The target was a nucleotidyltransferase family protein from Exiguobacterium.

Target sequence: MQETNEMYQSLYENETLREQLILVDRLGLPDAWICAGYIRSLIWGLTLTEEQDIDVVYYDATDTSEATEKQYKEQLKSWQPLPWSVKNQARMHLKNELPPYQSTCDAIAHFPETVTAIAAKLTDGQLQLYLPYGAADLQTRTIRPTPLFSKGLPRHTIFQKRVTGKGWDKRSDLRIVDRF

Starting minibinder: MIEVTEEGDFVFVRARNEPGLDQLDQFLRVLDAAVERAAGVESPSDLDLYHIQTRDGVTHYQFRRLRRQ

Structure prediction before any mutation:
Amino acid sequence: MQETNEMYQSLYENETLREQLILVDRLGLPDAWICAGYIRSLIWGLTLTEEQDIDVVYYDATDTSEATEKQYKEQLKSWQPLPWSVKNQARMHLKNELPPYQSTCDAIAHFPETVTAIAAKLTDGQLQLYLPYGAADLQTRTIRPTPLFSKGLPRHTIFQKRVTGKGWDKRSDLRIVDRF
Amino acid sequence: MIEVTEEGDFVFVRARNEPGLDQLDQFLRVLDAAVERAAGVESPSDLDLYHIQTRDGVTHYQFRRLRRQ
Repeated sequence: MQETNEMYQSLYENETLREQLILVDRLGLPDAWICAGYIRSLIWGLTLTEEQDIDVVYYDATDTSEATEKQYKEQLKSWQPLPWSVKNQARMHLKNELPPYQSTCDAIAHFPETVTAIAAKLTDGQLQLYLPYGAADLQTRTIRPTPLFSKGLPRHTIFQKRVTGKGWDKRSDLRIVDRF
Repeated sequence: MIEVTEEGDFVFVRARNEPGLDQLDQFLRVLDAAVERAAGVESPSDLDLYHIQTRDGVTHYQFRRLRRQ
């Protein structure tokens, strides 16, 4: 549990993340979070590479247009010229060939790896974290598929392609497992 | 004051931030309270952090119980 508290403190004390969360909150998007590989990189103490996105996800079933996503992305870029990605999770089930998600947190829980299913937001100026699969894999640097991507299921190929495409299988500091 | 409730597979803890405690001390007190109050939990390692939020000086912790082997 000391490692869990240290992870938590590092995010609370990260002024760069706080500024980014303030900008996302300012957009006024429904149920919006910064999530996935960017949050994982902050926890592991990695710096953002020019190819790494800052993933913003939200949930608005009343406007699923990609033009709206692009508009929010451009607004964020005008405030800070960073590699923002803005995706409405209310439309993402179609791309993932899944039933409709019920919320942003539901969508996050369906991300391909446990260590990718993590998100942060500000509520009333305070940090909020969501970790549907806990902190253990983050602490042990374990790359593990979430349930739908586990070995023996059709989506496991997506997990495998991500492991090789991101070079995780060549990292000596990462432990790769094939099942949830 | 630390308040602990249980609902399903979750243990909820509400803890008011106390002046003079660092976040590690506060977190450990929260975890100890959750272990003490939760049925079927034998140690802090039987709880997994699921969600955390701070509002108005109160931190709301949500832990998920791990199943015993």

Nothing was measured in a lab, so every structure and every effect described here is a computational prediction.

The first mutant, Ile52Tyr, changed a residue in the binder's third strand that lay against target Tyr8 and Leu129 and shared a backbone hydrogen bond with Leu129. The substitution was computed to be unfavorable, and the starting design remained the incumbent. The mutant could not be placed on the target with confidence. A tyrosine ring may have been too bulky for the space beside the paired strands.

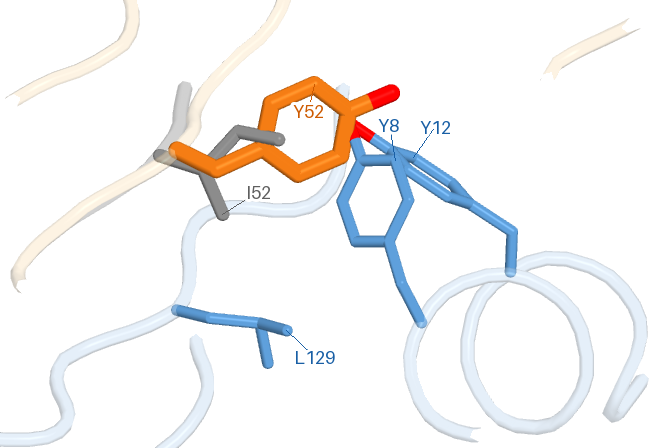
Ile52Tyr laid onto the earlier pose near target Tyr8, Tyr12 and Leu129, with the old side chain gray, the new one orange and target residues blue. Throughout, dashed lines are the polar contacts of just the one model drawn; only those that persist from model to model count as bonds in the text.

Val11Ile added a methyl group to a second-strand residue that had no steady contact with the target. It was computed to be favorable, and this mutant became the incumbent. Ile11 also stayed out of the interface, but binder Leu28 now met target Gln2, binder Asp32 met target Met1, and the backbone of binder Thr54 hydrogen-bonded to target Tyr8. Binder Phe27 lost target Asn5. The larger side chain perhaps acted indirectly, by adjusting how the binder's helix sat on its sheet.

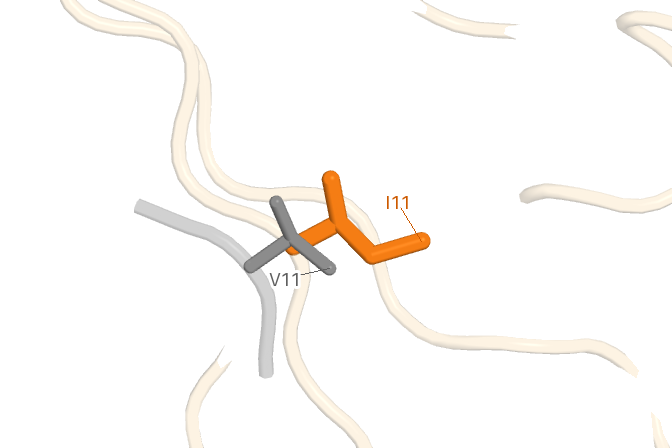
Val11Ile, with no target residue close enough to be drawn.

In the third strand, Asp48His replaced an aspartate that rested against target Gly134. The computed effect was strongly unfavorable, so the aspartate stayed. No reliable pose emerged, though a small, charged carboxylate plausibly suited this stretch of target backbone better than an imidazole ring.

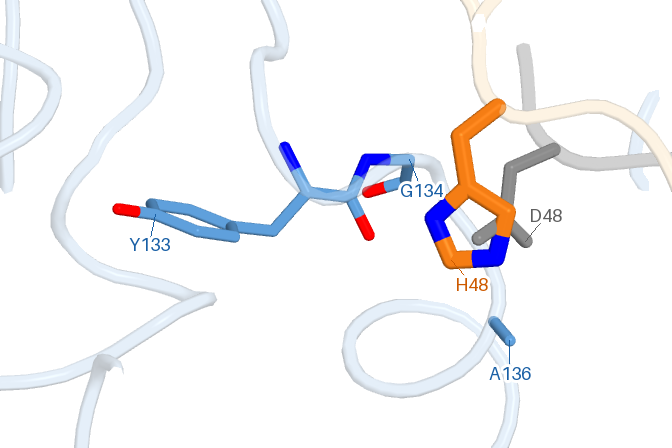
Asp48His with target Tyr133, Gly134 and Ala136.

Leu31Phe put an aromatic ring on the binder's first helix, where leucine had touched target Met1. It was computed to be about neutral and was not carried forward. Phe31 still touched Met1, as binder Pro44 now did, while binder Arg64 lost its hydrogen bond to the backbone of target Pro132. The end of the target chain was probably loose enough to accept either hydrophobic side chain.

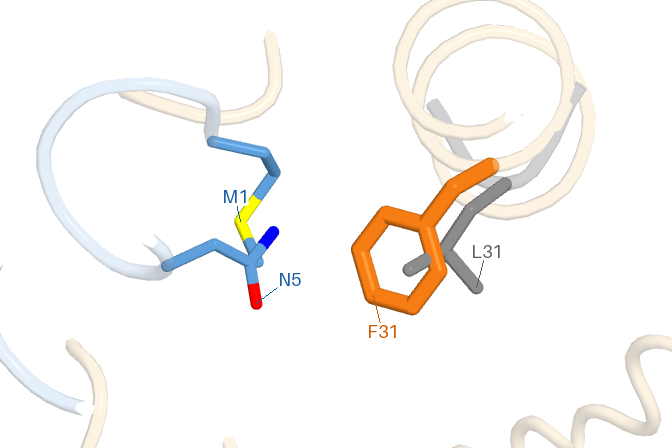
Leu31Phe with target Met1 and Asn5.

His51Tyr altered a third-strand histidine that hydrogen-bonded to target Gln128 and lay against both Gln128 and Tyr130. The prediction was unfavorable, and the incumbent stood. Tyr51 kept both packing contacts but not the hydrogen bond, and the bonds from binder Thr54 and Arg64 also disappeared. Binder Gln53 gained a bond to the backbone of target Thr123 and, along with binder Arg55, reached target Gln126. These gains apparently did not repay the polar contacts that came with the smaller ring.

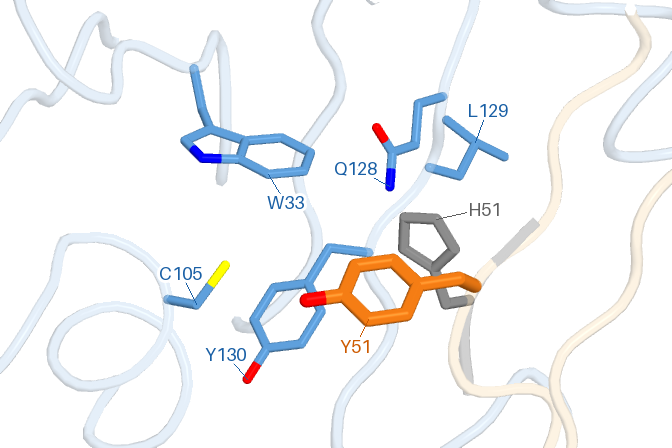
His51Tyr among target Trp33, Cys105, Gln128, Leu129 and Tyr130.

Ser45Asp placed a negative charge in a binder loop, at a position with no lasting target contact. Computed to be favorable, it joined Val11Ile in the incumbent. Asp45 made no steady contact either, and the rest of the interface was unchanged, so the contacts did not explain the gain.

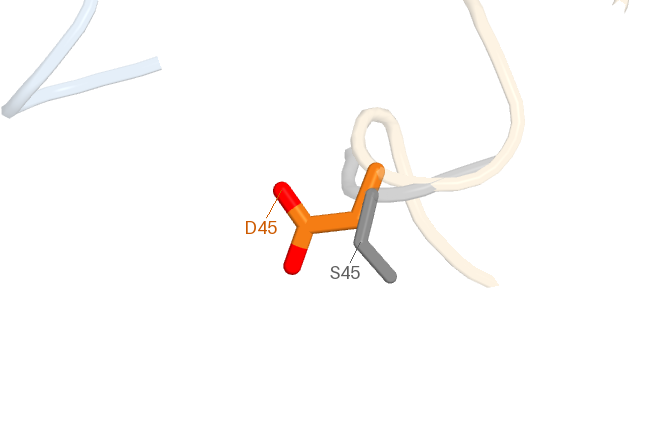
Ser45Asp, with no target residue within drawing range.

Asp32Asn removed the charge from a first-helix residue that leaned on target Met1. This was computed to be unfavorable and was dropped. Asn32 kept the Met1 contact, and binder Thr54 settled against target Tyr8. With no contact lost, the cause was unclear, although the similar shapes of the two side chains suggested a role for charge.

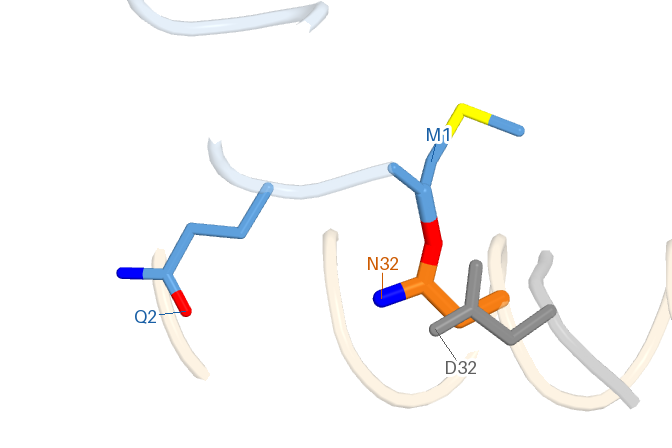
Asp32Asn beside target Met1 and Gln2.

Gln53Lys introduced a positive charge into the third strand, where glutamine had packed against target Gln128. The computed outcome was very unfavorable, and glutamine was retained. The complex was too uncertain to show what lysine touched. A neutral amide, able to both donate and accept hydrogen bonds, may have been the better neighbor for the target strand.

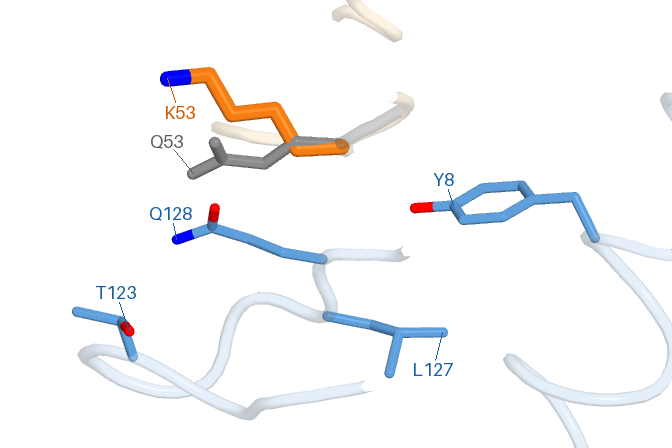
Gln53Lys with target Tyr8, Thr123, Leu127 and Gln128.

Back on the first helix, Asp25Asn neutralized a residue that only grazed target Gln2. The substitution was computed to be unfavorable, leaving the incumbent in place. Asn25 had no steady partner, binder Tyr61 lost its contact with target Asn5, and binder Thr54 gained one with target Tyr8. As at position 32, the acid may have contributed through electrostatics more than through direct contact.

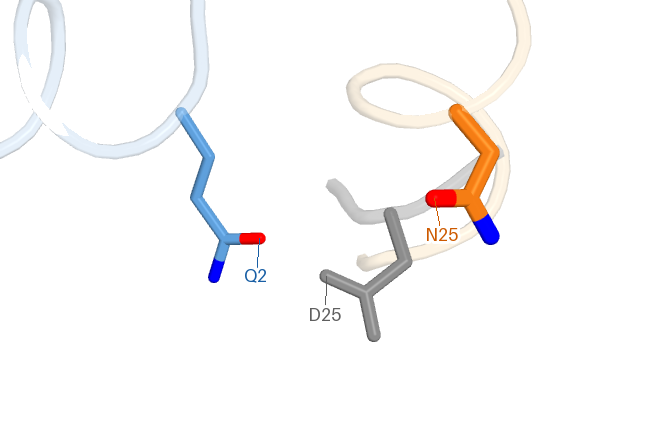
Asp25Asn near target Gln2.

Leu28Ser exchanged a first-helix leucine, which sat against target Gln2 and Asn5, for a small polar residue. It was computed to be strongly favorable, making Val11Ile/Leu28Ser/Ser45Asp the incumbent. Ser28 merely brushed Asn5, and the binder shifted on the target. Binder Gln23 now hydrogen-bonded to target Tyr8 and packed against target Tyr12 and Gln126. In exchange, binder Leu31, Leu49 and Tyr50 let go of target Met1, Thr4 and Tyr130, respectively. The leucine had probably propped the helix in a poorer position, and removing its bulk let Gln23 settle between the target's helix and strand.

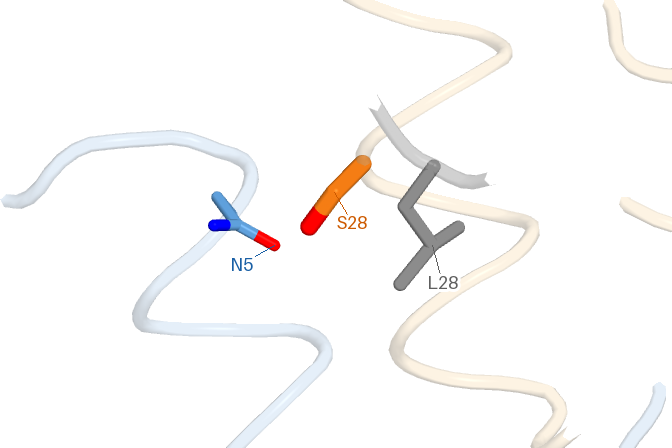
Leu28Ser near target Asn5, with the old binder laid onto the new pose.

Leu49Glu put a carboxylate where a third-strand leucine had met target Leu131. The prediction was strongly unfavorable, and the mutant was set aside. Glu49 made only glancing contact with target Leu131 and Pro132. The pose moved, separating binder Gln23 from target Leu127 and binder Phe27 from target Thr4. A charged group was probably a poor match for the nonpolar spot that leucine had fitted.

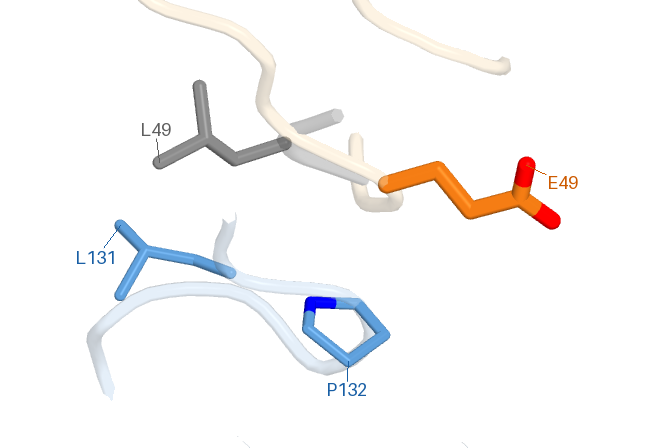
Leu49Glu with target Leu131 and Pro132, the old binder laid onto the new pose.

Asp22Asn turned acid into amide at a binder loop position that lightly touched target Tyr12. Its computed effect was essentially neutral, so the incumbent was kept. Asn22 made the same faint contact, suggesting that charge mattered little at this edge of the interface.

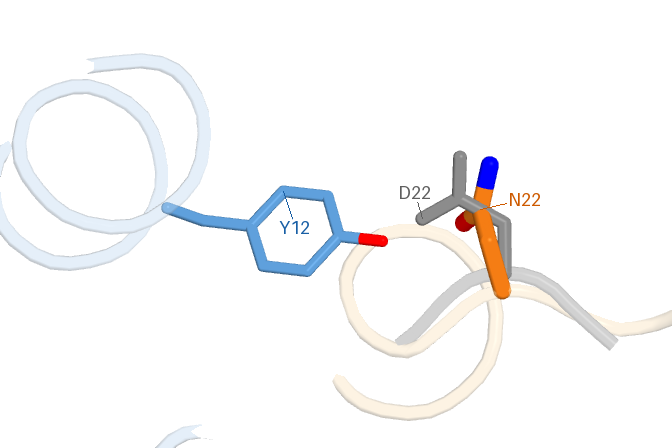
Asp22Asn beside target Tyr12.

Asp48Gly removed a side chain from a residue that, in the incumbent's shifted pose, lay against target Gly134, Ala135 and Ala136 and hydrogen-bonded to the backbone of both alanines. It was computed to be highly unfavorable and was not kept. Gly48 only skimmed target Leu131, Pro132 and Gly134, and the binder moved. Its Gln23 lost the bond to target Tyr8 and the contact with Leu127, while its Phe27 traded target Thr4 for Tyr12. Binder Leu31 and Pro44 picked up target Tyr8 and Met1, respectively. The aspartate had likely capped the start of a target helix, where exposed backbone NH groups welcome a carboxylate, which neither glycine nor histidine could supply.

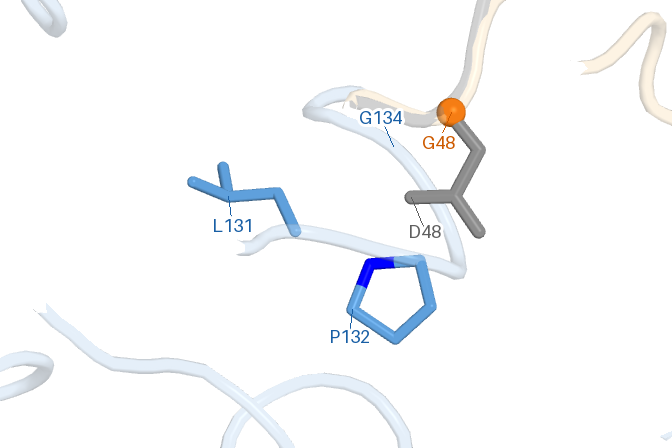
Asp48Gly with target Leu131, Pro132 and Gly134, the old binder laid onto the new pose.

Leu49Trp enlarged the binder leucine that contacted target Leu131. The substitution was computed to be strongly unfavorable, and leucine stayed. Trp49 reached target Thr4, Met7, Tyr8, Leu129, Leu131 and Ala135 and formed a backbone hydrogen bond with Ala135, but binder Gln23 lost its bond to target Tyr8. The indole may have crowded the site despite touching more of it. Taken with the glutamate result, this suggested a need for both nonpolar character and moderate size.

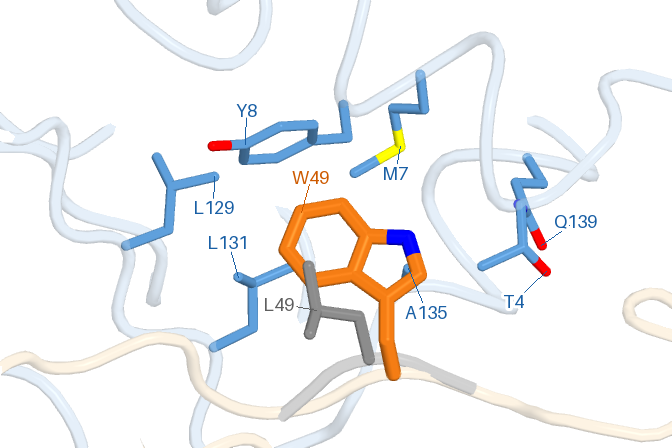
Leu49Trp among target Thr4, Met7, Tyr8, Leu129, Leu131 and Ala135.

Phe63Gln made a polar residue of a fourth-strand phenylalanine that had no consistent target contact. The computed result was very unfavorable, and the incumbent held. No trustworthy pose was obtained. The ring probably belonged to the binder's own core and supported the surface presented to the target.

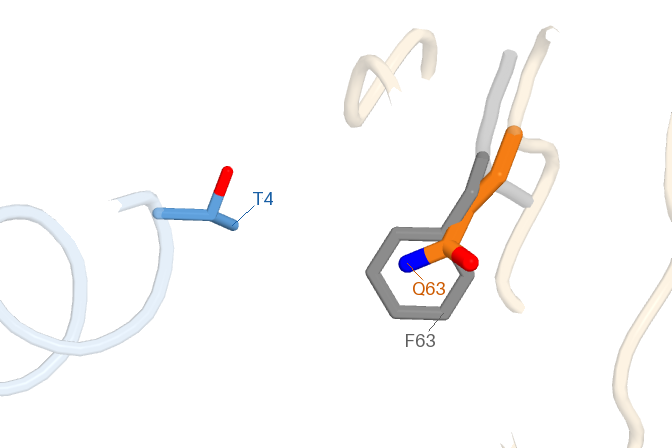
Phe63Gln laid onto the earlier pose, with target Thr4.

The best design overall was Val11Ile/Leu28Ser/Ser45Asp, which was computed to be far more favorable than the start and had a confidently predicted interface.

Final sequence: MIEVTEEGDFIFVRARNEPGLDQLDQFSRVLDAAVERAAGVESPDDLDLYHIQTRDGVTHYQFRRLRRQ

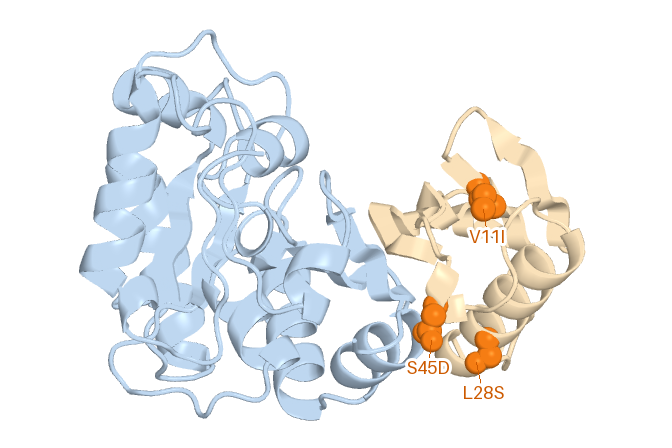
The final complex, with the target pale blue, the binder pale orange and the side chains of Ile11, Ser28 and Asp45 as orange spheres.

The predictions favored a binder that paired a strand with the target's strand and laid a helix along the target's N-terminal helix. Binder Tyr50 and Ile52 supplied the backbone hydrogen bonds to target Leu131 and Leu129. That binder strand did best with aspartate at 48 for the backbone of target Ala135 and Ala136, a medium-sized aliphatic residue at 49 for target Leu131, and isoleucine at 52 for target Tyr8 and Leu129. Histidine at 51 and glutamine at 53 were also preferred, although positions 51 to 53 were tested only before the pose shifted.

On the binder's helix, the favored arrangement had the amide of Gln23 bonded to target Tyr8 and the Leu127 backbone, hydrophobic Leu24 and Phe27 covering the target helix from Thr4 to Tyr12, and a small serine at 28. Away from the interface, the predictions preferred binder Ile11, Asp45 and Phe63, and at its edges they tolerated Asn22 and Phe31. They disfavored replacing Asp48, putting an acid or a large ring at 49, tyrosine at 51 or 52, lysine at 53, and asparagine in place of the acids at 25 and 32.